# Substitutions in a nanobody against a DUF86 protein

The target was a DUF86 domain-containing protein from Sphingomonadaceae.

Target sequence: MSSSREQHRLLDIVENCDAIAIYIDGLDYARFAADRKTIDASERCLQRITEAVIKIGKDRMGAIAPSIPADAIRGLGNMLRHHYDALDLRIIFATMTDILPVLRAACVAALKDLP

Starting nanobody, numbered sequentially rather than by an antibody scheme: QVQLVESGGGMVQPGGSLRLSCAASGFDVRSSLMSWVRRAPGKGPEWVSVIYRNSDTGSYADSVEGRFTISRDNAKNTLYLQMNSLKPEDTALYYCARIEPEDGEAKDYWGQGTQVTVSS

Computed backbone of the complex, before any changes:
Amino acid sequence: MSSSREQHRLLDIVENCDAIAIYIDGLDYARFAADRKTIDASERCLQRITEAVIKIGKDRMGAIAPSIPADAIRGLGNMLRHHYDALDLRIIFATMTDILPVLRAACVAALKDLP
Amino acid sequence: QVQLVESGGGMVQPGGSLRLSCAASGFDVRSSLMSWVRRAPGKGPEWVSVIYRNSDTGSYADSVEGRFTISRDNAKNTLYLQMNSLKPEDTALYYCARIEPEDGEAKDYWGQGTQVTVSS
């Protein structure tokens, strides 16, 4: 992947992480699960994040963010596209609250290292 | 002071089992995002599993799904990785990590690692 294409993928991840942070600010799981608009908006942002992670690829994501579940993020994207009714909203919420801030930080660091 | 000490590694035949432990001090494992990462010979770090904050729910890399189980004992402040049906490709130095969510900076705390060797 060229550095220009990787830059765009990393920016997509950062921007959608930021959007989700705004959408869920101050929510606990119970309030998130009861808010259909916020669920739908968050799922669309997650879909964009998972697509960008897939396009960056497993090896490069492992170098950028070795401690994060890149495989779980890719699997979440597949569930959102094909099997969303089997998807646990608790896992979605935990991904957004626990994983995305770390993923965002790793992507920001990777952007600083691009030409 | 954050400290992580891994143990429980060893040599095992294919199909065998091991349970890795990660004794933590300086922070509460229950409220932390905890992960297992491995480094195979000649390869970079590979994420294995994560356990979510305040939850018994974990997520796993495709290569270990169904074989490995992450858990924690909050009373002992210890993270575990139960590894079943081990394969030669699971041979690696295994680290536990505390993942710190930081603006612009990732602060991962790592232990020294524990060696797992799967060979016939």

All structures and binding changes were predicted by computation, and none was confirmed by measurement.

## Step 1: Y52N and D108W

In the starting binder, the first baseline, Y52 in CDR2 lay against target A94, D98 and I99, while D108 in CDR3 hydrogen-bonded to target S67. The Y52N/D108W variant was predicted to bind far less tightly than the baseline. It had no reliable bound structure and was dropped. Asparagine may have covered too little helical surface, or tryptophan may have disrupted the hydrogen bond.

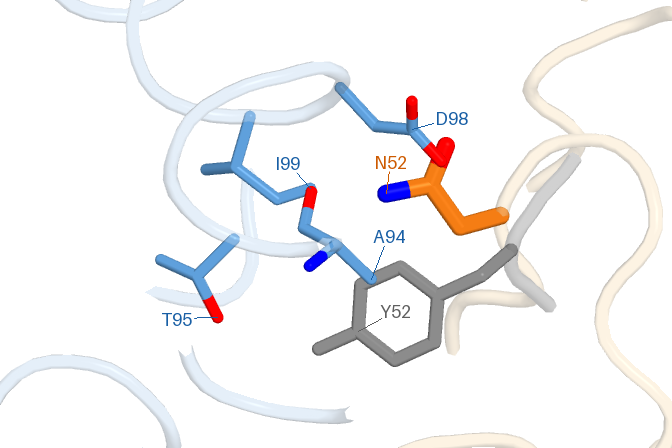
Y52N overlaid on the baseline pose near target A94, T95, D98 and I99, with the old side chain gray, the new one orange and target residues blue. Only one of the repeated predictions is pictured each time, with dashes for its possible hydrogen bonds; some don't hold up in repeat predictions, and the text doesn't count them.

## Step 2: E102W and D108N

Binder E102 in CDR3 had no consistent partner, whereas D108 bonded to target S67. With E102W and D108N in the binder, predicted affinity fell, and the baseline stayed. The binding geometry was uncertain. Neutral asparagine may accept a weaker hydrogen bond than aspartate, although the tryptophan could also have been responsible.

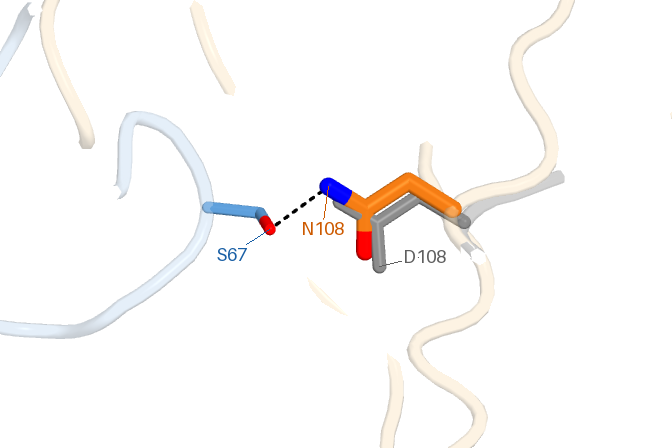
D108N beside target S67.

## Step 3: Y52I and E105Q

Binder Y52 rested on the target helix around D98, and E105 in CDR3 only grazed target A105 and K112. Modelling of Y52I with E105Q indicated greatly impaired binding, so neither was kept. No clear pose emerged. Since E105 was peripheral, the likelier cause was that branched isoleucine could not replace a flat ring.

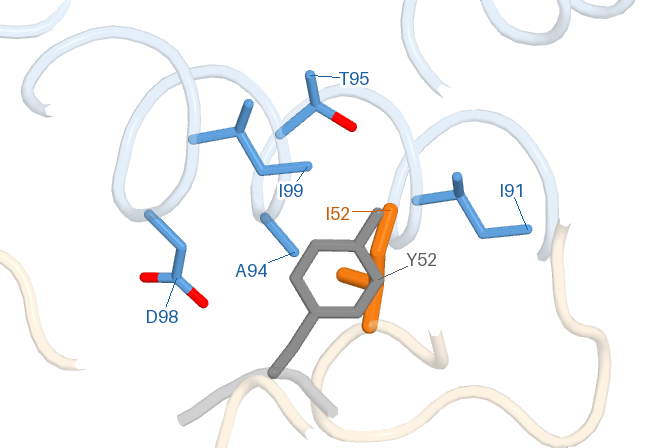
Y52I with target I91, A94, T95, D98 and I99.

## Step 4: I99K and G104W

In CDR3, binder I99 sat against target S67 and V102, and G104 brushed target A105. As a result of I99K and G104W, much predicted affinity was lost, and both were discarded. The variant could not be placed reliably. A charge beside nonpolar target V102 may have been costly, as may a bulky ring replacing flexible glycine.

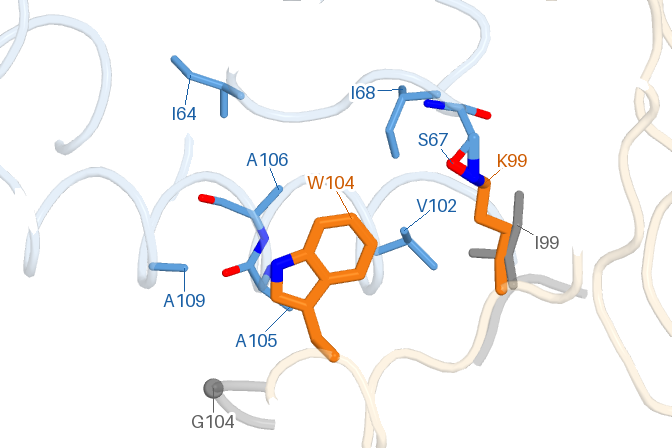
I99K and G104W with target I64, S67, I68, V102, A105, A106 and A109.

## Step 5: S35M and S59D

Binder S35 in CDR1 and S59 in CDR2 made marginal contact with target S67 and A72, respectively. Engineered into the baseline, S35M and S59D greatly loosened predicted binding and were set aside. The pose was unresolved, and such faint original contacts did not explain the loss.

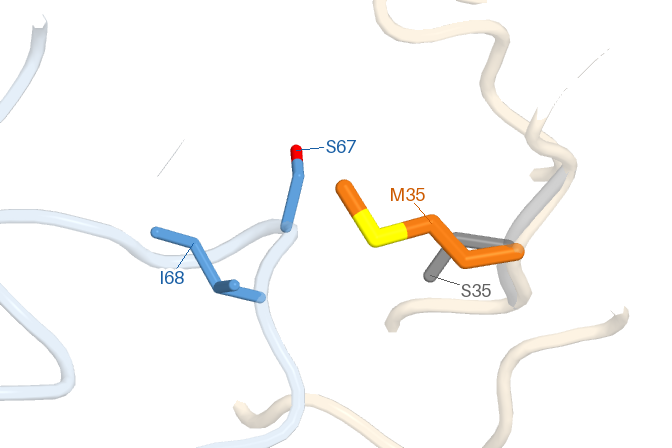
S35M overlaid on the baseline pose near target S67 and I68.

## Step 6: S59V and D108Q

Binder S59 skimmed target A72, and D108 supplied the hydrogen bond to target S67. The S59V/D108Q variant was expected to bind far less tightly than the baseline, which was retained. No dependable complex was obtained. Glutamine, longer than aspartate and uncharged, may have suited the bond poorly, but its effect was not separated from the valine's.

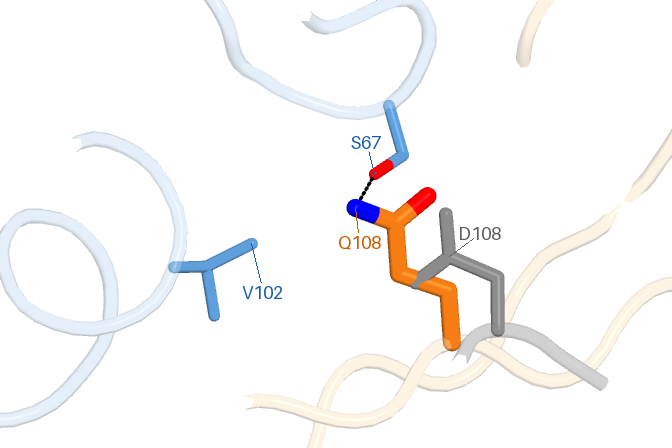
D108Q with target S67 and V102.

## Step 7: Y52R and T57S

In CDR2, binder Y52 covered target A94, D98 and I99, and T57 touched target I91. When Y52R and T57S were introduced, computed affinity fell sharply, and neither was carried forward. The binder's position was uncertain. Although arginine could in principle pair with target D98, both substitutions probably weakened nonpolar packing along this helix.

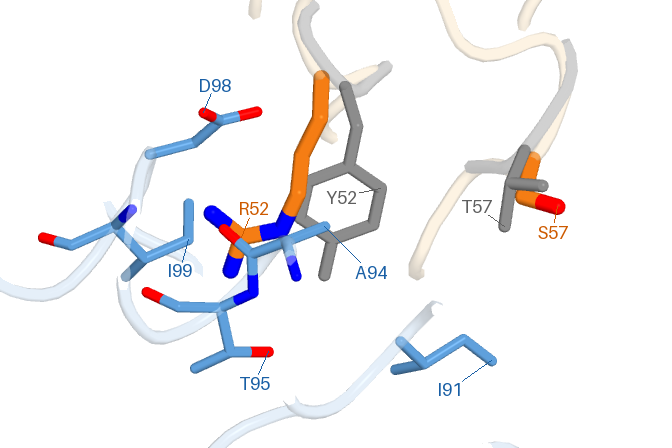
Y52R and T57S overlaid on the baseline pose near target I91, A94, T95, D98 and I99.

## Step 8: L33Y and R53Y

Binder L33 in CDR1 leaned on target D98 and I99. R53 in CDR2 held target D98 through packing, a backbone hydrogen bond and a salt bridge. The model gave severely impaired binding for L33Y with R53Y, leaving the baseline unchanged. There was no trustworthy pose. Crowding at position 33 or loss of the positive charge at 53 may have contributed.

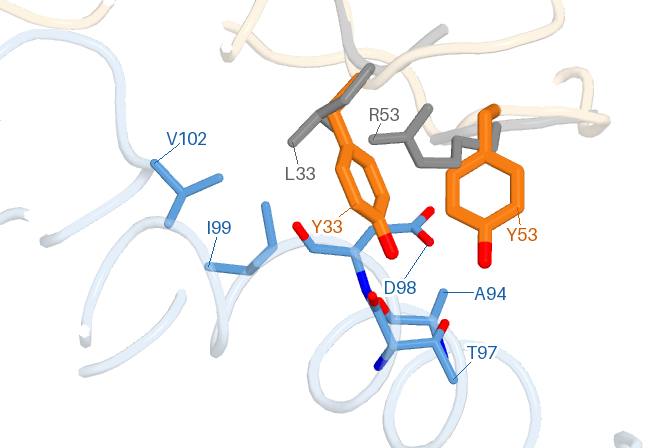
L33Y and R53Y overlaid on the baseline pose near target A94, T97, D98, I99 and V102.

## Step 9: S59Y and I99S

Binder S59 scarcely reached target A72, while binder I99 contacted target S67 and V102. S59Y and I99S together cost much predicted affinity and were dropped. New contacts could not be assigned. Small, polar serine plausibly left target V102 without a hydrophobic partner, though the added tyrosine may also have interfered.

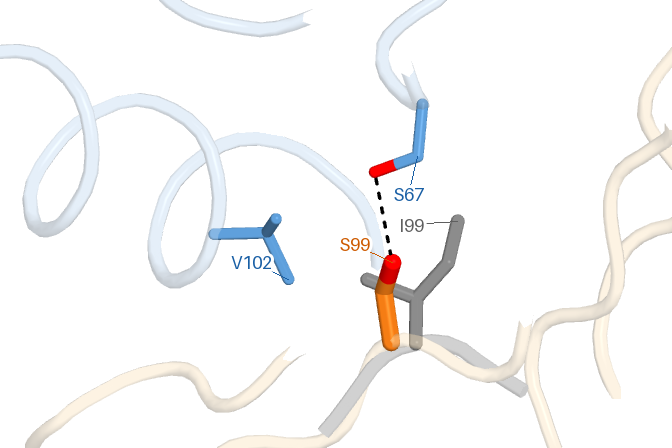
I99S with target S67 and V102.

## Step 10: S35G and D108E

Both original binder residues met target S67, S35 faintly and D108 through a hydrogen bond. Built into the baseline, S35G and D108E greatly loosened modelled binding and were rejected. No bound arrangement was convincing. Glutamate kept the charge, so its extra length may have mattered, or glycine may have destabilized the binder's local structure.

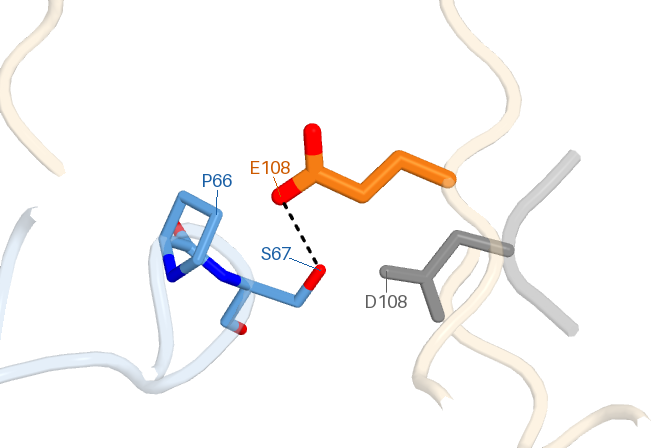
D108E with target P66 and S67.

## Step 11: Y52D and R53K

Binder Y52 and R53 both lay against target D98, with R53 forming a salt bridge. The Y52D/R53K variant was predicted to bind far more weakly than the baseline and was not kept. Its pose was undefined. Lysine conserved the positive charge, whereas aspartate removed the ring and may have repelled target D98.

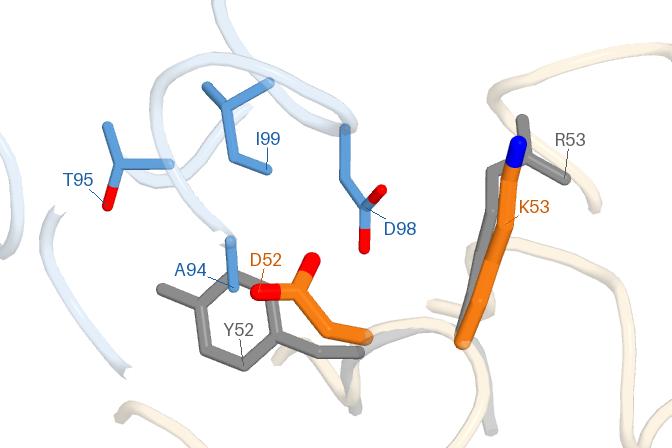
Y52D and R53K overlaid on the baseline pose near target A94, T95, D98 and I99.

## Step 12: R53K and T57L

Binder R53 was paired with target D98, and T57 rested on target I91. With R53K and T57L in the binder, predicted affinity rose greatly, and this variant became the baseline.

K53 kept the packing and backbone hydrogen bond to target D98 but not the salt bridge, and L57 lay against target R90. Elsewhere, binder P45 lost contact with target P66, W47 with target I68, and V50 with target P69. Leucine may have suited the aliphatic stem of R90, but the contacts did not fully explain the gain, and neither substitution was tested alone. The tolerance of lysine here pointed to Y52D as the likelier problem in step 11.

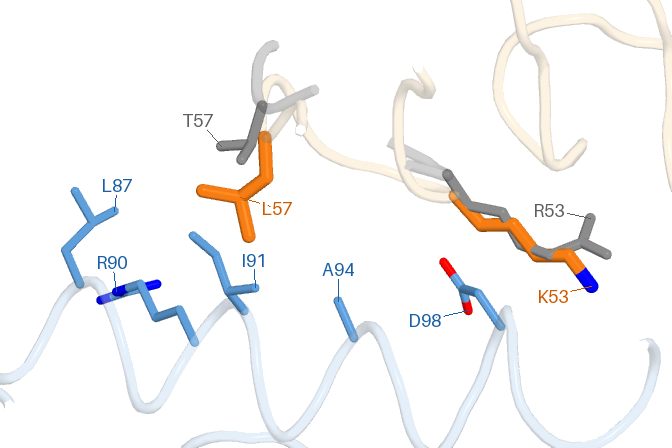
T57L and R53K with target L87, R90, I91, A94 and D98.

## Step 13: L57F and A106G

Binder L57 contacted target R90, and binder A106 in CDR3 lightly touched target V102, A105 and A106. Modelling of L57F with A106G showed essentially unaltered binding, so the step 12 baseline stood. F57 reached target R90, I91 and A94, while G106 had no persistent contact. Either the broader packing added little, or the glycine offset it.

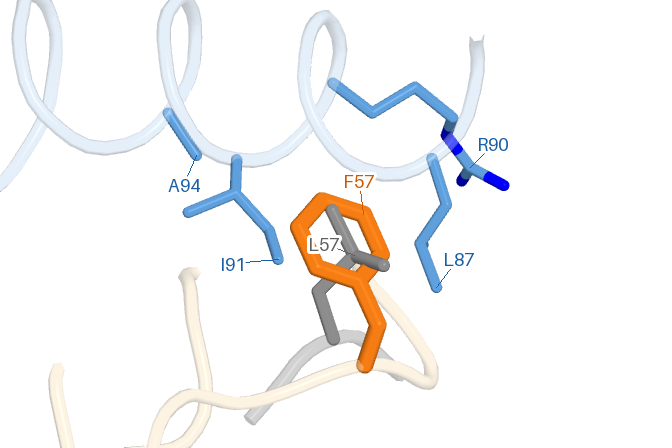
L57F with target L87, R90, I91 and A94.

## Step 14: Y52M and K53N

Binder Y52 spanned target A94, D98 and I99, and K53 made a backbone hydrogen bond to D98. As a result of Y52M and K53N, much computed affinity was lost, and both were discarded.

The new residues kept the same partners. Binder W47 regained target I68, while binder L33 lost target I99. These small shifts hardly explained the loss. Flexible methionine may have fitted less closely than a ring, or the charge near target D98 may have mattered even without a salt bridge.

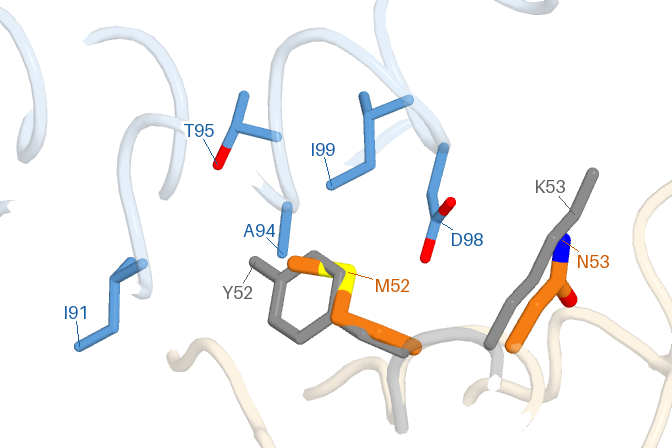
Y52M and K53N with target I91, A94, T95, D98 and I99.

## Step 15: Y52M and K53H

Binder Y52 and K53 converged on target D98. Engineered into the baseline, Y52M and K53H greatly loosened predicted binding and were dropped. This time no reliable pose was found. The methionine shared with step 14 was a plausible cause, but both steps also replaced lysine with a largely neutral residue.

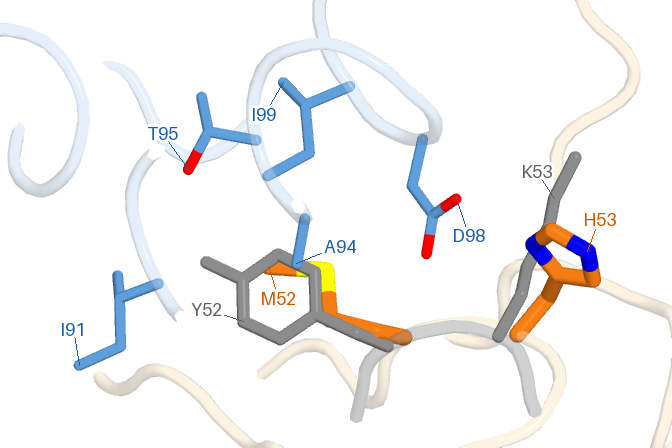
Y52M and K53H with target I91, A94, T95, D98 and I99.

## Step 16: Y52K and E105L

Binder Y52 sat on target A94, D98 and I99, and binder E105 just reached target A105. The Y52K/E105L variant was expected to bind far less tightly than the baseline, which remained in place. Its contacts were indeterminate. A narrow, charged lysine probably covered the nonpolar parts of this patch poorly.

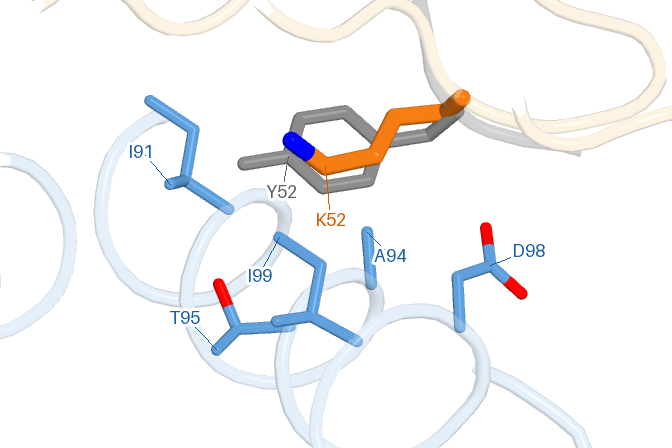
Y52K with target I91, A94, T95, D98 and I99.

## Step 17: Y52G and I99F

Binder Y52 lay on the target helix near D98, and binder I99 met target S67 and V102. When Y52G and I99F were introduced, predicted affinity fell steeply, and neither was retained. The complex was poorly defined. Glycine removed an entire packing side chain, and phenylalanine may have been too bulky for the isoleucine's site.

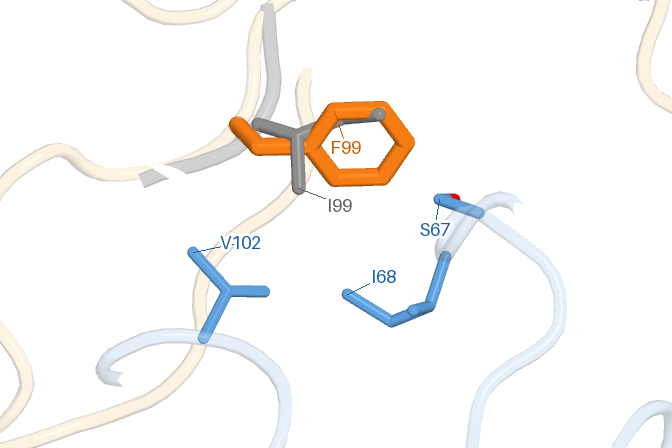
I99F overlaid on the baseline pose near target S67, I68 and V102.

## Step 18: Y52K and E100D

Binder Y52 contacted target A94, D98 and I99, whereas E100 in CDR3 grazed target V102. The model indicated greatly impaired binding for Y52K with E100D, and the baseline was kept. No secure pose resulted. Y52K had now fared poorly with two different peripheral partners, suggesting that it was the main cause.

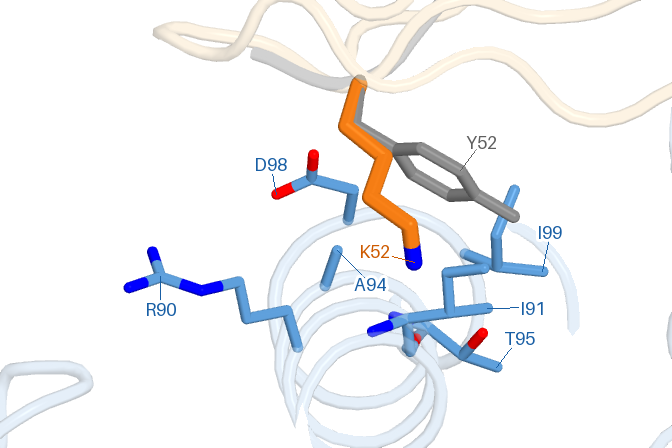
Y52K overlaid on the baseline pose near target R90, I91, A94, T95, D98 and I99.

## Step 19: P101V and G104M

In CDR3, binder P101 rested against the target's own P101 and V102, and binder G104 brushed target A105. As a result of P101V and G104M, predicted affinity was gained, and both were carried forward.

V101 kept the same partners, and M104 still only grazed target A105, so the contacts did not explain the improvement. Replacing proline and glycine changes the conformations open to a loop, which may have helped CDR3 settle against the helix. Neither substitution could be credited alone.

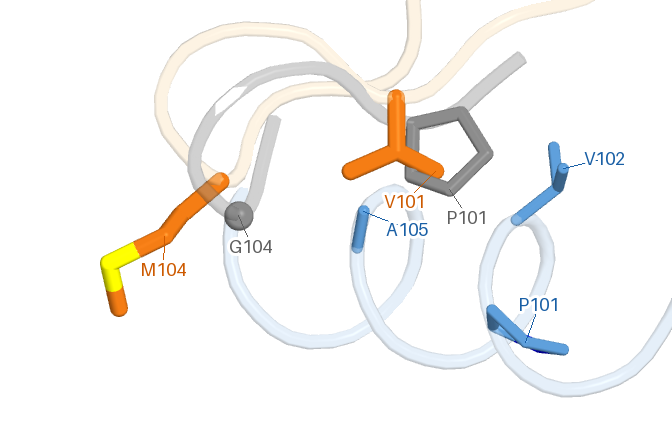
Binder P101V and G104M with target P101, V102 and A105.

## The final design

The best design came from step 19 and carried R53K, T57L, P101V and G104M. It was predicted to bind far more tightly than the starting nanobody, with a confidently modelled interface.

Final sequence: QVQLVESGGGMVQPGGSLRLSCAASGFDVRSSLMSWVRRAPGKGPEWVSVIYKNSDLGSYADSVEGRFTISRDNAKNTLYLQMNSLKPEDTALYYCARIEVEDMEAKDYWGQGTQVTVSS

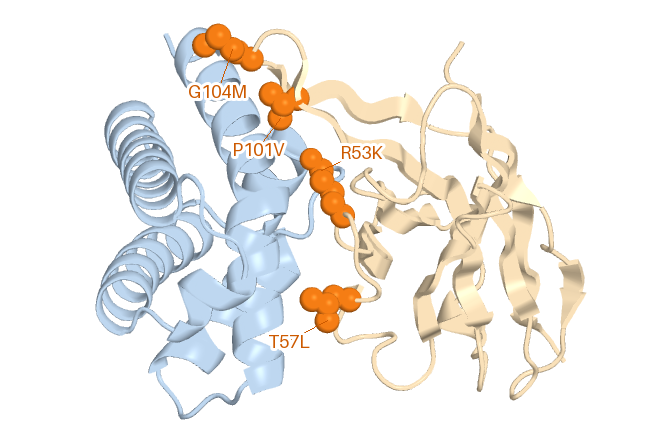
The final complex, with the target pale blue, the binder pale orange and the side chains that differ from the start as orange spheres.

## What the target wanted from a binder

The predictions favored a binder that covered both the target's helical surface from R90 to V102 and its segment from S67 to A72. On the helical surface, binder L33, Y52 and K53 gathered around target D98, L57 met target R90, and binder I99 and V101 lay against target V102. On the other segment, framework W47 covered target P69, D71 and A72, while binder D108 and framework W110 engaged target S67.

Because substitutions came in pairs, individual preferences remained inferences. The favored binder had tyrosine at 52, a positive side chain at 53 with no need for a salt bridge, and a sizeable hydrophobic residue at 57. It also had aliphatic residues at 33, 99 and 101, methionine at 104, and a short aspartate at 108.

The predictions argued most consistently against replacing binder Y52, whether with a small, polar, charged or aliphatic residue. Every variant that altered binder I99 or D108 also lost predicted affinity, as did those that changed S35 or S59, so a faint contact was no assurance that a position was free to vary.